Q: The target is nitrogen regulatory protein P-II 1/P-II 2 from Streptacidiphilus.

Target sequence: MKLITAVLPASGFERVHEALRTLGIPGVTVTTVFARGVGPAHDEVYRGTRRRVELQPAVRLDLVTPDADAPDIVHVIAVAGVRGSIWVTPVERVVRIRTREWGETAL

Starting nanobody: QVQLVESGGGLVQAGGSLRLSCAASESLSSIKYVGWFRQAPGPEREFVATIRWSRGRTYYRNSVKGRFTISRDNAKNTVYLQMNNMKPEDTAVYYCAAQEGDYISGEDPFDYWGQGTQVTVSS

Modelled complex:
Amino acid sequence: MKLITAVLPASGFERVHEALRTLGIPGVTVTTVFARGVGPAHDEVYRGTRRRVELQPAVRLDLVTPDADAPDIVHVIAVAGVRGSIWVTPVERVVRIRTREWGETAL
Amino acid sequence: QVQLVESGGGLVQAGGSLRLSCAASESLSSIKYVGWFRQAPGPEREFVATIRWSRGRTYYRNSVKGRFTISRDNAKNTVYLQMNNMKPEDTAVYYCAAQEGDYISGEDPFDYWGQGTQVTVSS
Repeated sequence: MKLITAVLPASGFERVHEALRTLGIPGVTVTTVFARGVGPAHDEVYRGTRRRVELQPAVRLDLVTPDADAPDIVHVIAVAGVRGSIWVTPVERVVRIRTREWGETAL
Repeated sequence: QVQLVESGGGLVQAGGSLRLSCAASESLSSIKYVGWFRQAPGPEREFVATIRWSRGRTYYRNSVKGRFTISRDNAKNTVYLQMNNMKPEDTAVYYCAAQEGDYISGEDPFDYWGQGTQVTVSS
């Protein structure tokens, strides 16, 4: 099992979400975050002083998938999102709370 | 090292059809994905469709699904985009792209790009 995580600018989220829905991905967790390196830094005036703003609003996606599917899901996120970062983490065990199912059947 | 050349672009009336071709200069047997992107006036190219070269599995932007079909001819090292029921919003420069290497986070997944072909849909 793999955990696929993506951090995307908000402009790419809708395209990625629709692409994952088209793939039939059943479960995606979405979190609003602030991230450095997702978009251009800028300056803002705050209390009469110029400040460098490097944290940009972004969207984090998390999903768990069988190992065999992970490369294609990463590909789809990358092409639909255009910008952002994607990483893949091994997952030792997955359990569905309601059914107590383990592994791929818990998805 | 792989060169991609698009053809088949042009002017079409709304509701019409065009077929784009992307010919590779050499075998695509080491290529993971081939795809079509488009750029209208604006800062970003947008994904249109990709095909996994080895298995033929296809992926589409939602707005073109059911209207556009990506396909491949392994023997000719060619990828096609059949565009049906075209709309004015499909007007763009269409680019062919190929991914040979693994995706690296924070980088463009596509290693080779064509020069593009103009598609214009008039009302």

A: All structures here, and all verdicts on whether binding rises, falls or holds, are computed rather than measured.

Q: With each chain numbered sequentially, what does Y59V+Y103F do to the nanobody?

A: The modelled interface deteriorates, so the start remains the running best. Y59 in CDR2 originally lies against target L23, D72, H75 and V76 and hydrogen-bonds to D72, while Y103 in CDR3 covers target V74, A78 and I86. The variant cannot be placed reliably, and neither substitution can be singled out.

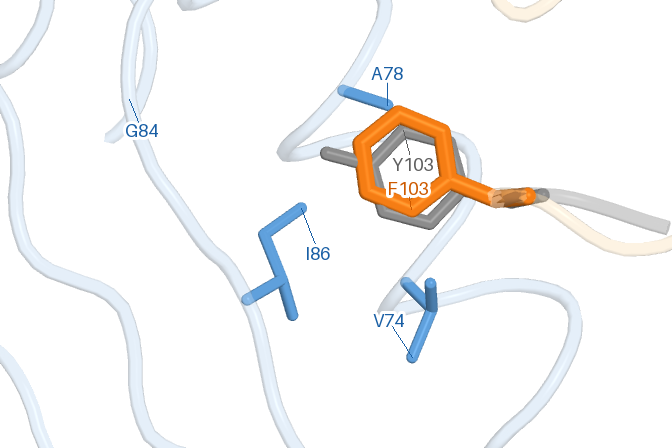
Y103F near target V74, A78, G84 and I86, with the old side chain gray, the new one orange and target residues blue. Here and below, any dashes link polar atoms that lie close in one sampled model; the description keeps to bonds found in a majority of the models.

Q: What about F110L in CDR3?

A: It is predicted to be helpful and enters the running best. Phenylalanine touches target H75 and V79, whereas leucine keeps only V79. Binder Y33 gains packing against target D72, and binder Y59 leaves target H75. The smaller hydrophobic side chain may let its neighbours settle better.

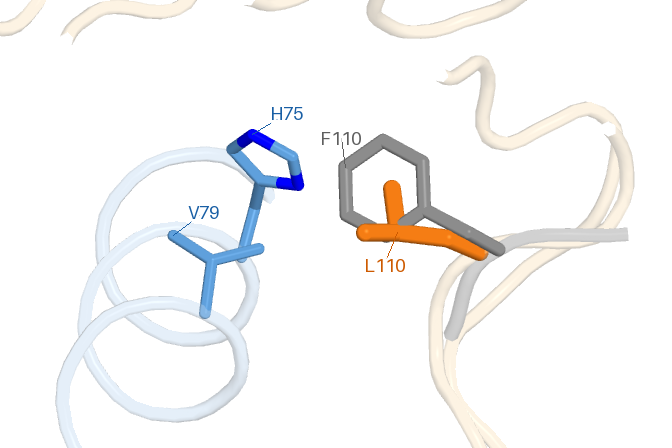
F110L beside target H75 and V79.

Q: How does Y33F+Y59T fare?

A: A weaker binder is expected, so the pair is dropped. In CDR1, F33 still rests on the target helix but loses tyrosine's hydrogen bonds to target P71 and D72. The shorter T59 reaches only target V76, giving up L23 and D72, hydrogen bond included.

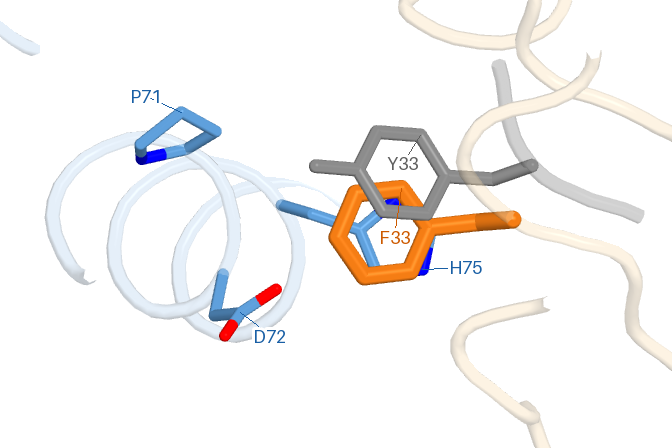
Y33F with target P71, D72 and H75.

Q: And V34I+G101E, in CDR1 and CDR3?

A: The modelled interface improves, and both carry forward. Neither position steadily touches the target before or after, so the effect may be indirect. Binder D102 gains target P71, binder Y103 trades target A78 and I86 for P71 and V88, and binder R52 loses its packing against target D72.

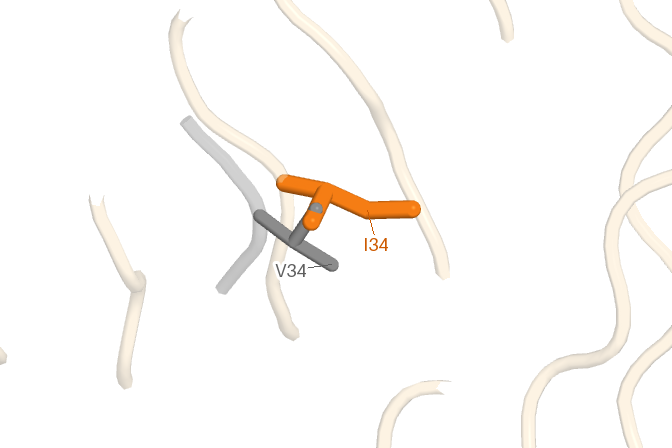
V34I, with no target residue close enough to draw.

Q: What happens with T50N in CDR2?

A: It is predicted to be very harmful and is discarded. Threonine both nestles against target H75 and hydrogen-bonds to it, while the variant has no dependable binding orientation. Asparagine is polar too, so threonine's particular shape and reach probably matter.

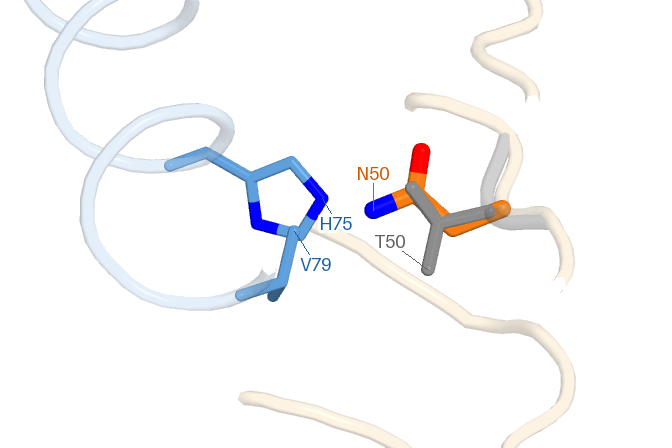
T50N overlaid on the earlier design's pose, with target H75 and V79.

Q: What comes of R55L+D102T?

A: The modelled interface deteriorates sharply, and neither stays. Beforehand, R55 in CDR2 only grazes target A68, and D102 in CDR3 leans on target P71. Both charges disappear, but the new arrangement is too uncertain to reveal a cause.

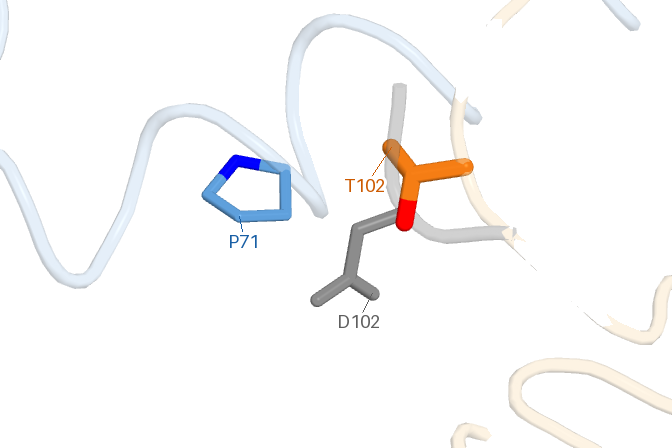
D102T next to target P71.

Q: How about Q99H+E107I, both in CDR3?

A: This is expected to be a much weaker binder, so the running best stands. Q99 hydrogen-bonds to target H75, whereas histidine finds no lasting contact. Position 107 has none either way, and binder K65 leaves target T22. The lost hydrogen bond is a plausible cause, though E107I may contribute.

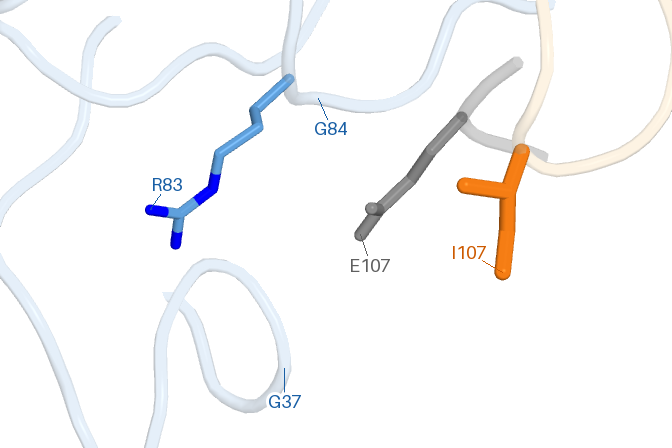
E107I near target G37, R83 and G84.

Q: What does T58P in CDR2 do?

A: It is predicted to be harmless, but brings no gain and is not kept. Neither residue steadily engages the target, and the backbone apparently tolerates proline's rigidity here.

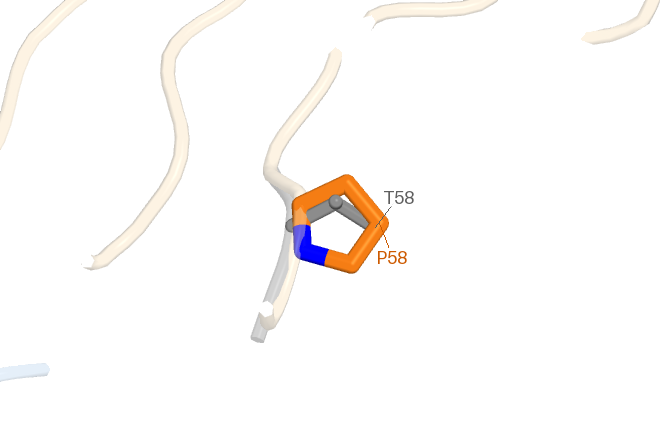
T58P, with no target residue within drawing range.

Q: And L110I?

A: The modelled interface deteriorates, so leucine stays. By now L110 has no steady target contact, and neither does isoleucine. However, binder D102 and Y103 leave target P71, and Y103 exchanges target V88 for A78 and a hydrogen bond to the G84 backbone. Binder R57 gains a salt bridge to target D69. Branching closer to the backbone may shift CDR3 unfavorably.

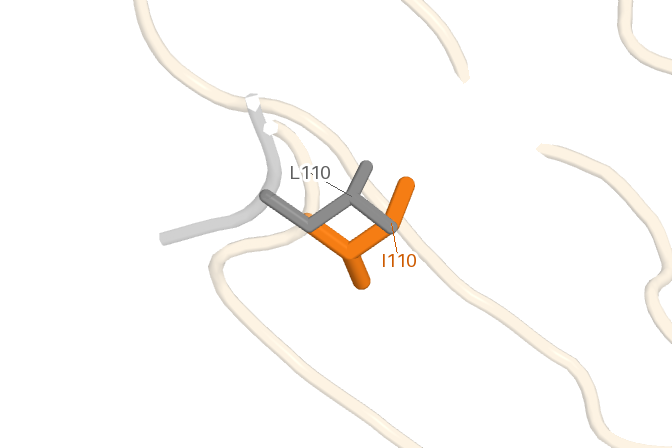
L110I, with no target residue near enough to show.

Q: What is the verdict on D102W?

A: It is predicted to be harmful, and aspartate remains. The bulky ring still meets target P71, and binder R57 gains a salt bridge to target D69, so the contacts do not explain the decline.

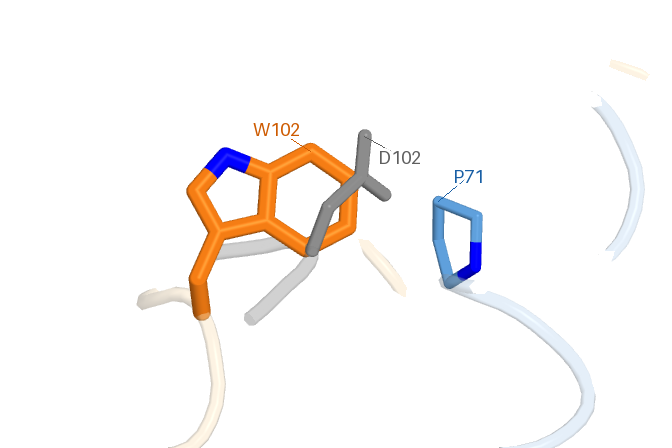
D102W beside target P71.

Q: What about Y33F alone?

A: A stronger binder is expected, and it becomes the running best. Removing the hydroxyl costs the hydrogen bonds to target P71 and D72, but the ring now lies against D72 as well as H75, and binder R52 regains packing against target D72. Close fit seems to outweigh those bonds. This points to Y59T as the earlier pair's liability, although the surrounding design has since changed.

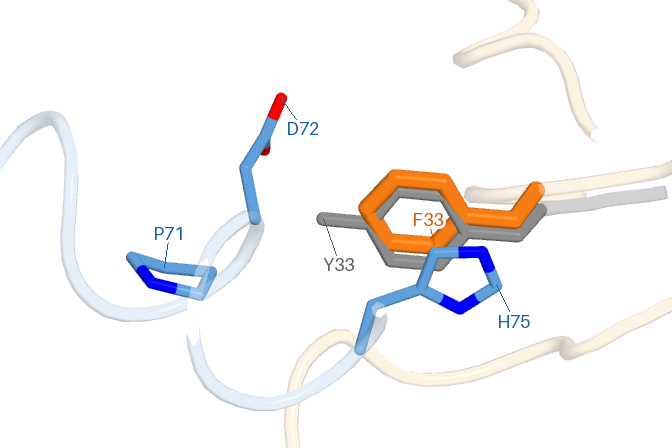
Y33F alongside target P71, D72 and H75.

Q: How does F33L+P109V turn out?

A: The modelled interface deteriorates badly, and both are rejected. F33 sits against target D72 and H75, and P109 in CDR3 against target A78, but the variant has no trustworthy placement. Losing the flat ring, proline's constraint on the loop, or both could be responsible.

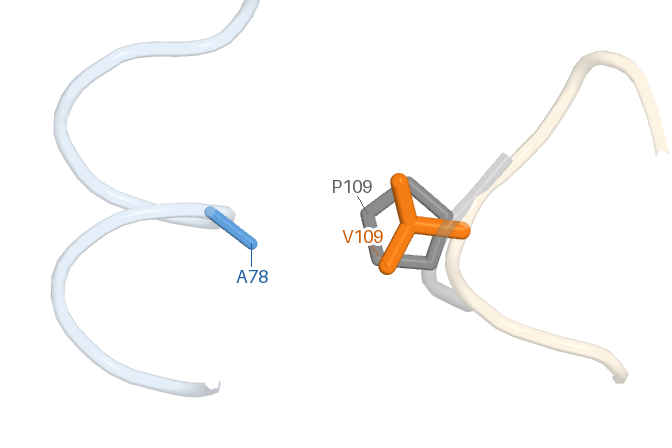
P109V superimposed on the earlier design's pose, with target A78.

Q: And D102E+Y103G?

A: The pair is predicted to be very harmful and is left out. Both original residues touch target P71, and Y103 also covers target V74 and V88. The variant's contacts are uncertain. Glycine would presumably leave that hydrophobic patch bare, though its effect is not separated from D102E.

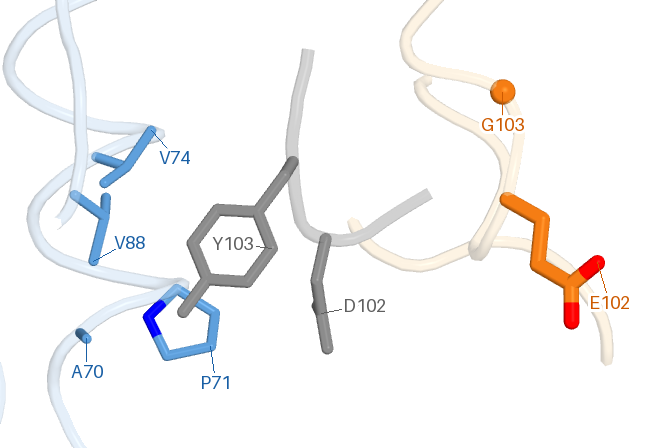
D102E+Y103G laid over the earlier design's pose, with target A70, P71, V74 and V88.

Q: What follows from T50S+Y59N?

A: A far weaker binder is expected, leaving the running best unchanged. T50 hydrogen-bonds to target H75, and Y59 to target D72 while also touching L23 and V76. No reliable complex emerges for the variant. Both replacements can form hydrogen bonds but are smaller, suggesting that polarity alone is insufficient.

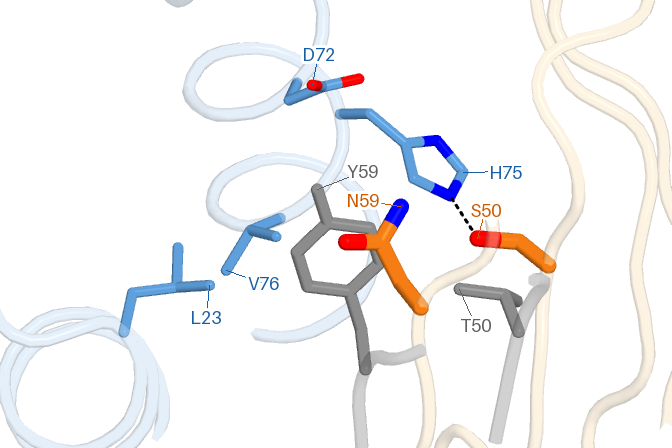
T50S+Y59N with target L23, D72, H75 and V76.

Q: What about R57M in CDR2?

A: The modelled interface holds about level, and arginine is retained. It only brushes target L23 and D72, and methionine brushes D72 alone. Binder R55 loses a salt bridge to target D72 at little apparent cost.

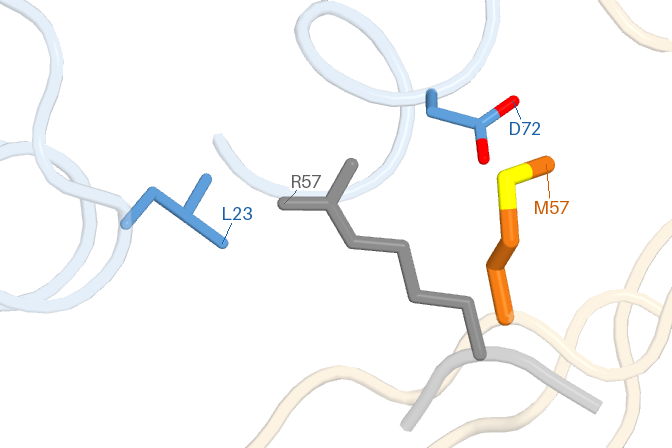
R57M near target L23 and D72.

Q: How does D102L do?

A: It is predicted to be severely harmful and is not adopted. Leucine touches target P71 as aspartate does, so the contacts offer no explanation. Taken with D102W, this suggests the position prefers something small or charged to a hydrophobic group.

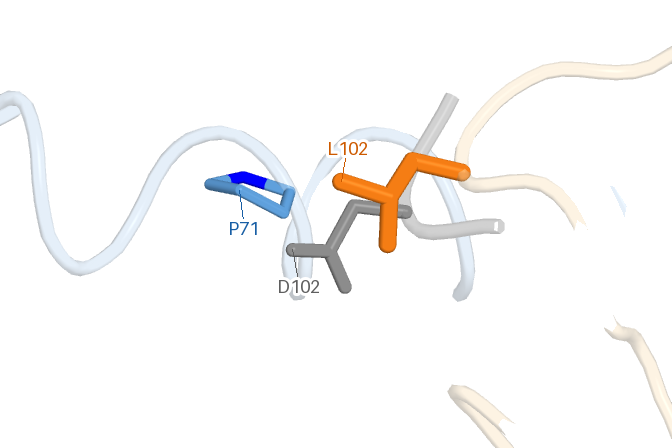
D102L next to target P71.

Q: And I104P+S105Q in CDR3?

A: The modelled interface improves, and both join the running best. I104 skims target V74 and A78, whereas proline makes no steady contact, nor does position 105 before or after. Proline might stiffen the loop usefully, but the contacts do not explain the gain, and neither substitution can take sole credit.

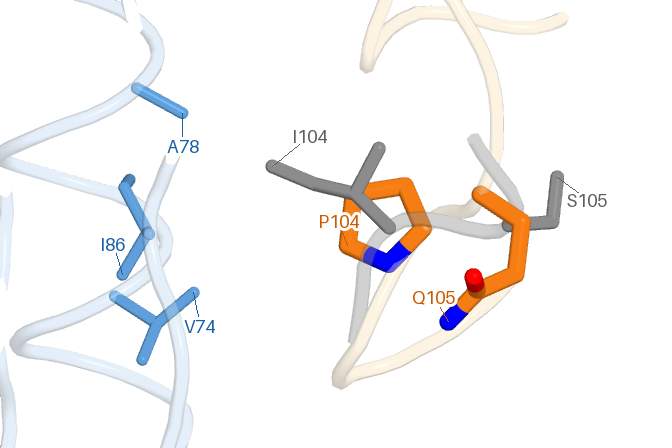
I104P+S105Q with target V74, A78 and I86.

Q: Which design is best overall?

A: The one carrying Y33F+V34I+G101E+I104P+S105Q+F110L. It is expected to be a much stronger binder than the start, and its interface is confidently predicted.

Final sequence: QVQLVESGGGLVQAGGSLRLSCAASESLSSIKFIGWFRQAPGPEREFVATIRWSRGRTYYRNSVKGRFTISRDNAKNTVYLQMNNMKPEDTAVYYCAAQEEDYPQGEDPLDYWGQGTQVTVSS

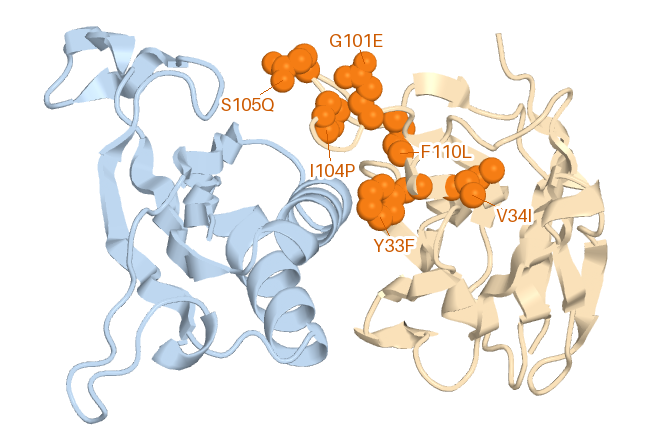
The whole final complex, with the target pale blue, the binder pale orange and side chains that differ from the start as orange spheres.

Q: What does this target want from a binder?

A: The predictions favor close packing and well-placed hydrogen bonds along the target helix bearing D72 and H75. Binder F33 lays an aromatic ring against both. Binder T50 and Q99 give target H75 neutral polar partners, while target D72 takes a salt bridge from binder R52 and a hydrogen bond from Y59.

Around that centre, rings suit the target's hydrophobic residues: binder Y59 on target L23 and V76, Y103 on target P71, V74 and V88, P109 on target A78, and framework F37 and F47 on target V79. Binder N62 and K65 add contacts with target E18 and T22.

In the binder, the predictions also favor phenylalanine over tyrosine at 33 and leucine at 110. They argue against asparagine at 50 and large hydrophobic residues at 102. On the less certain evidence of paired substitutions, they also discourage shrinking the aromatics at 33, 59 and 103 or replacing Q99 or P109.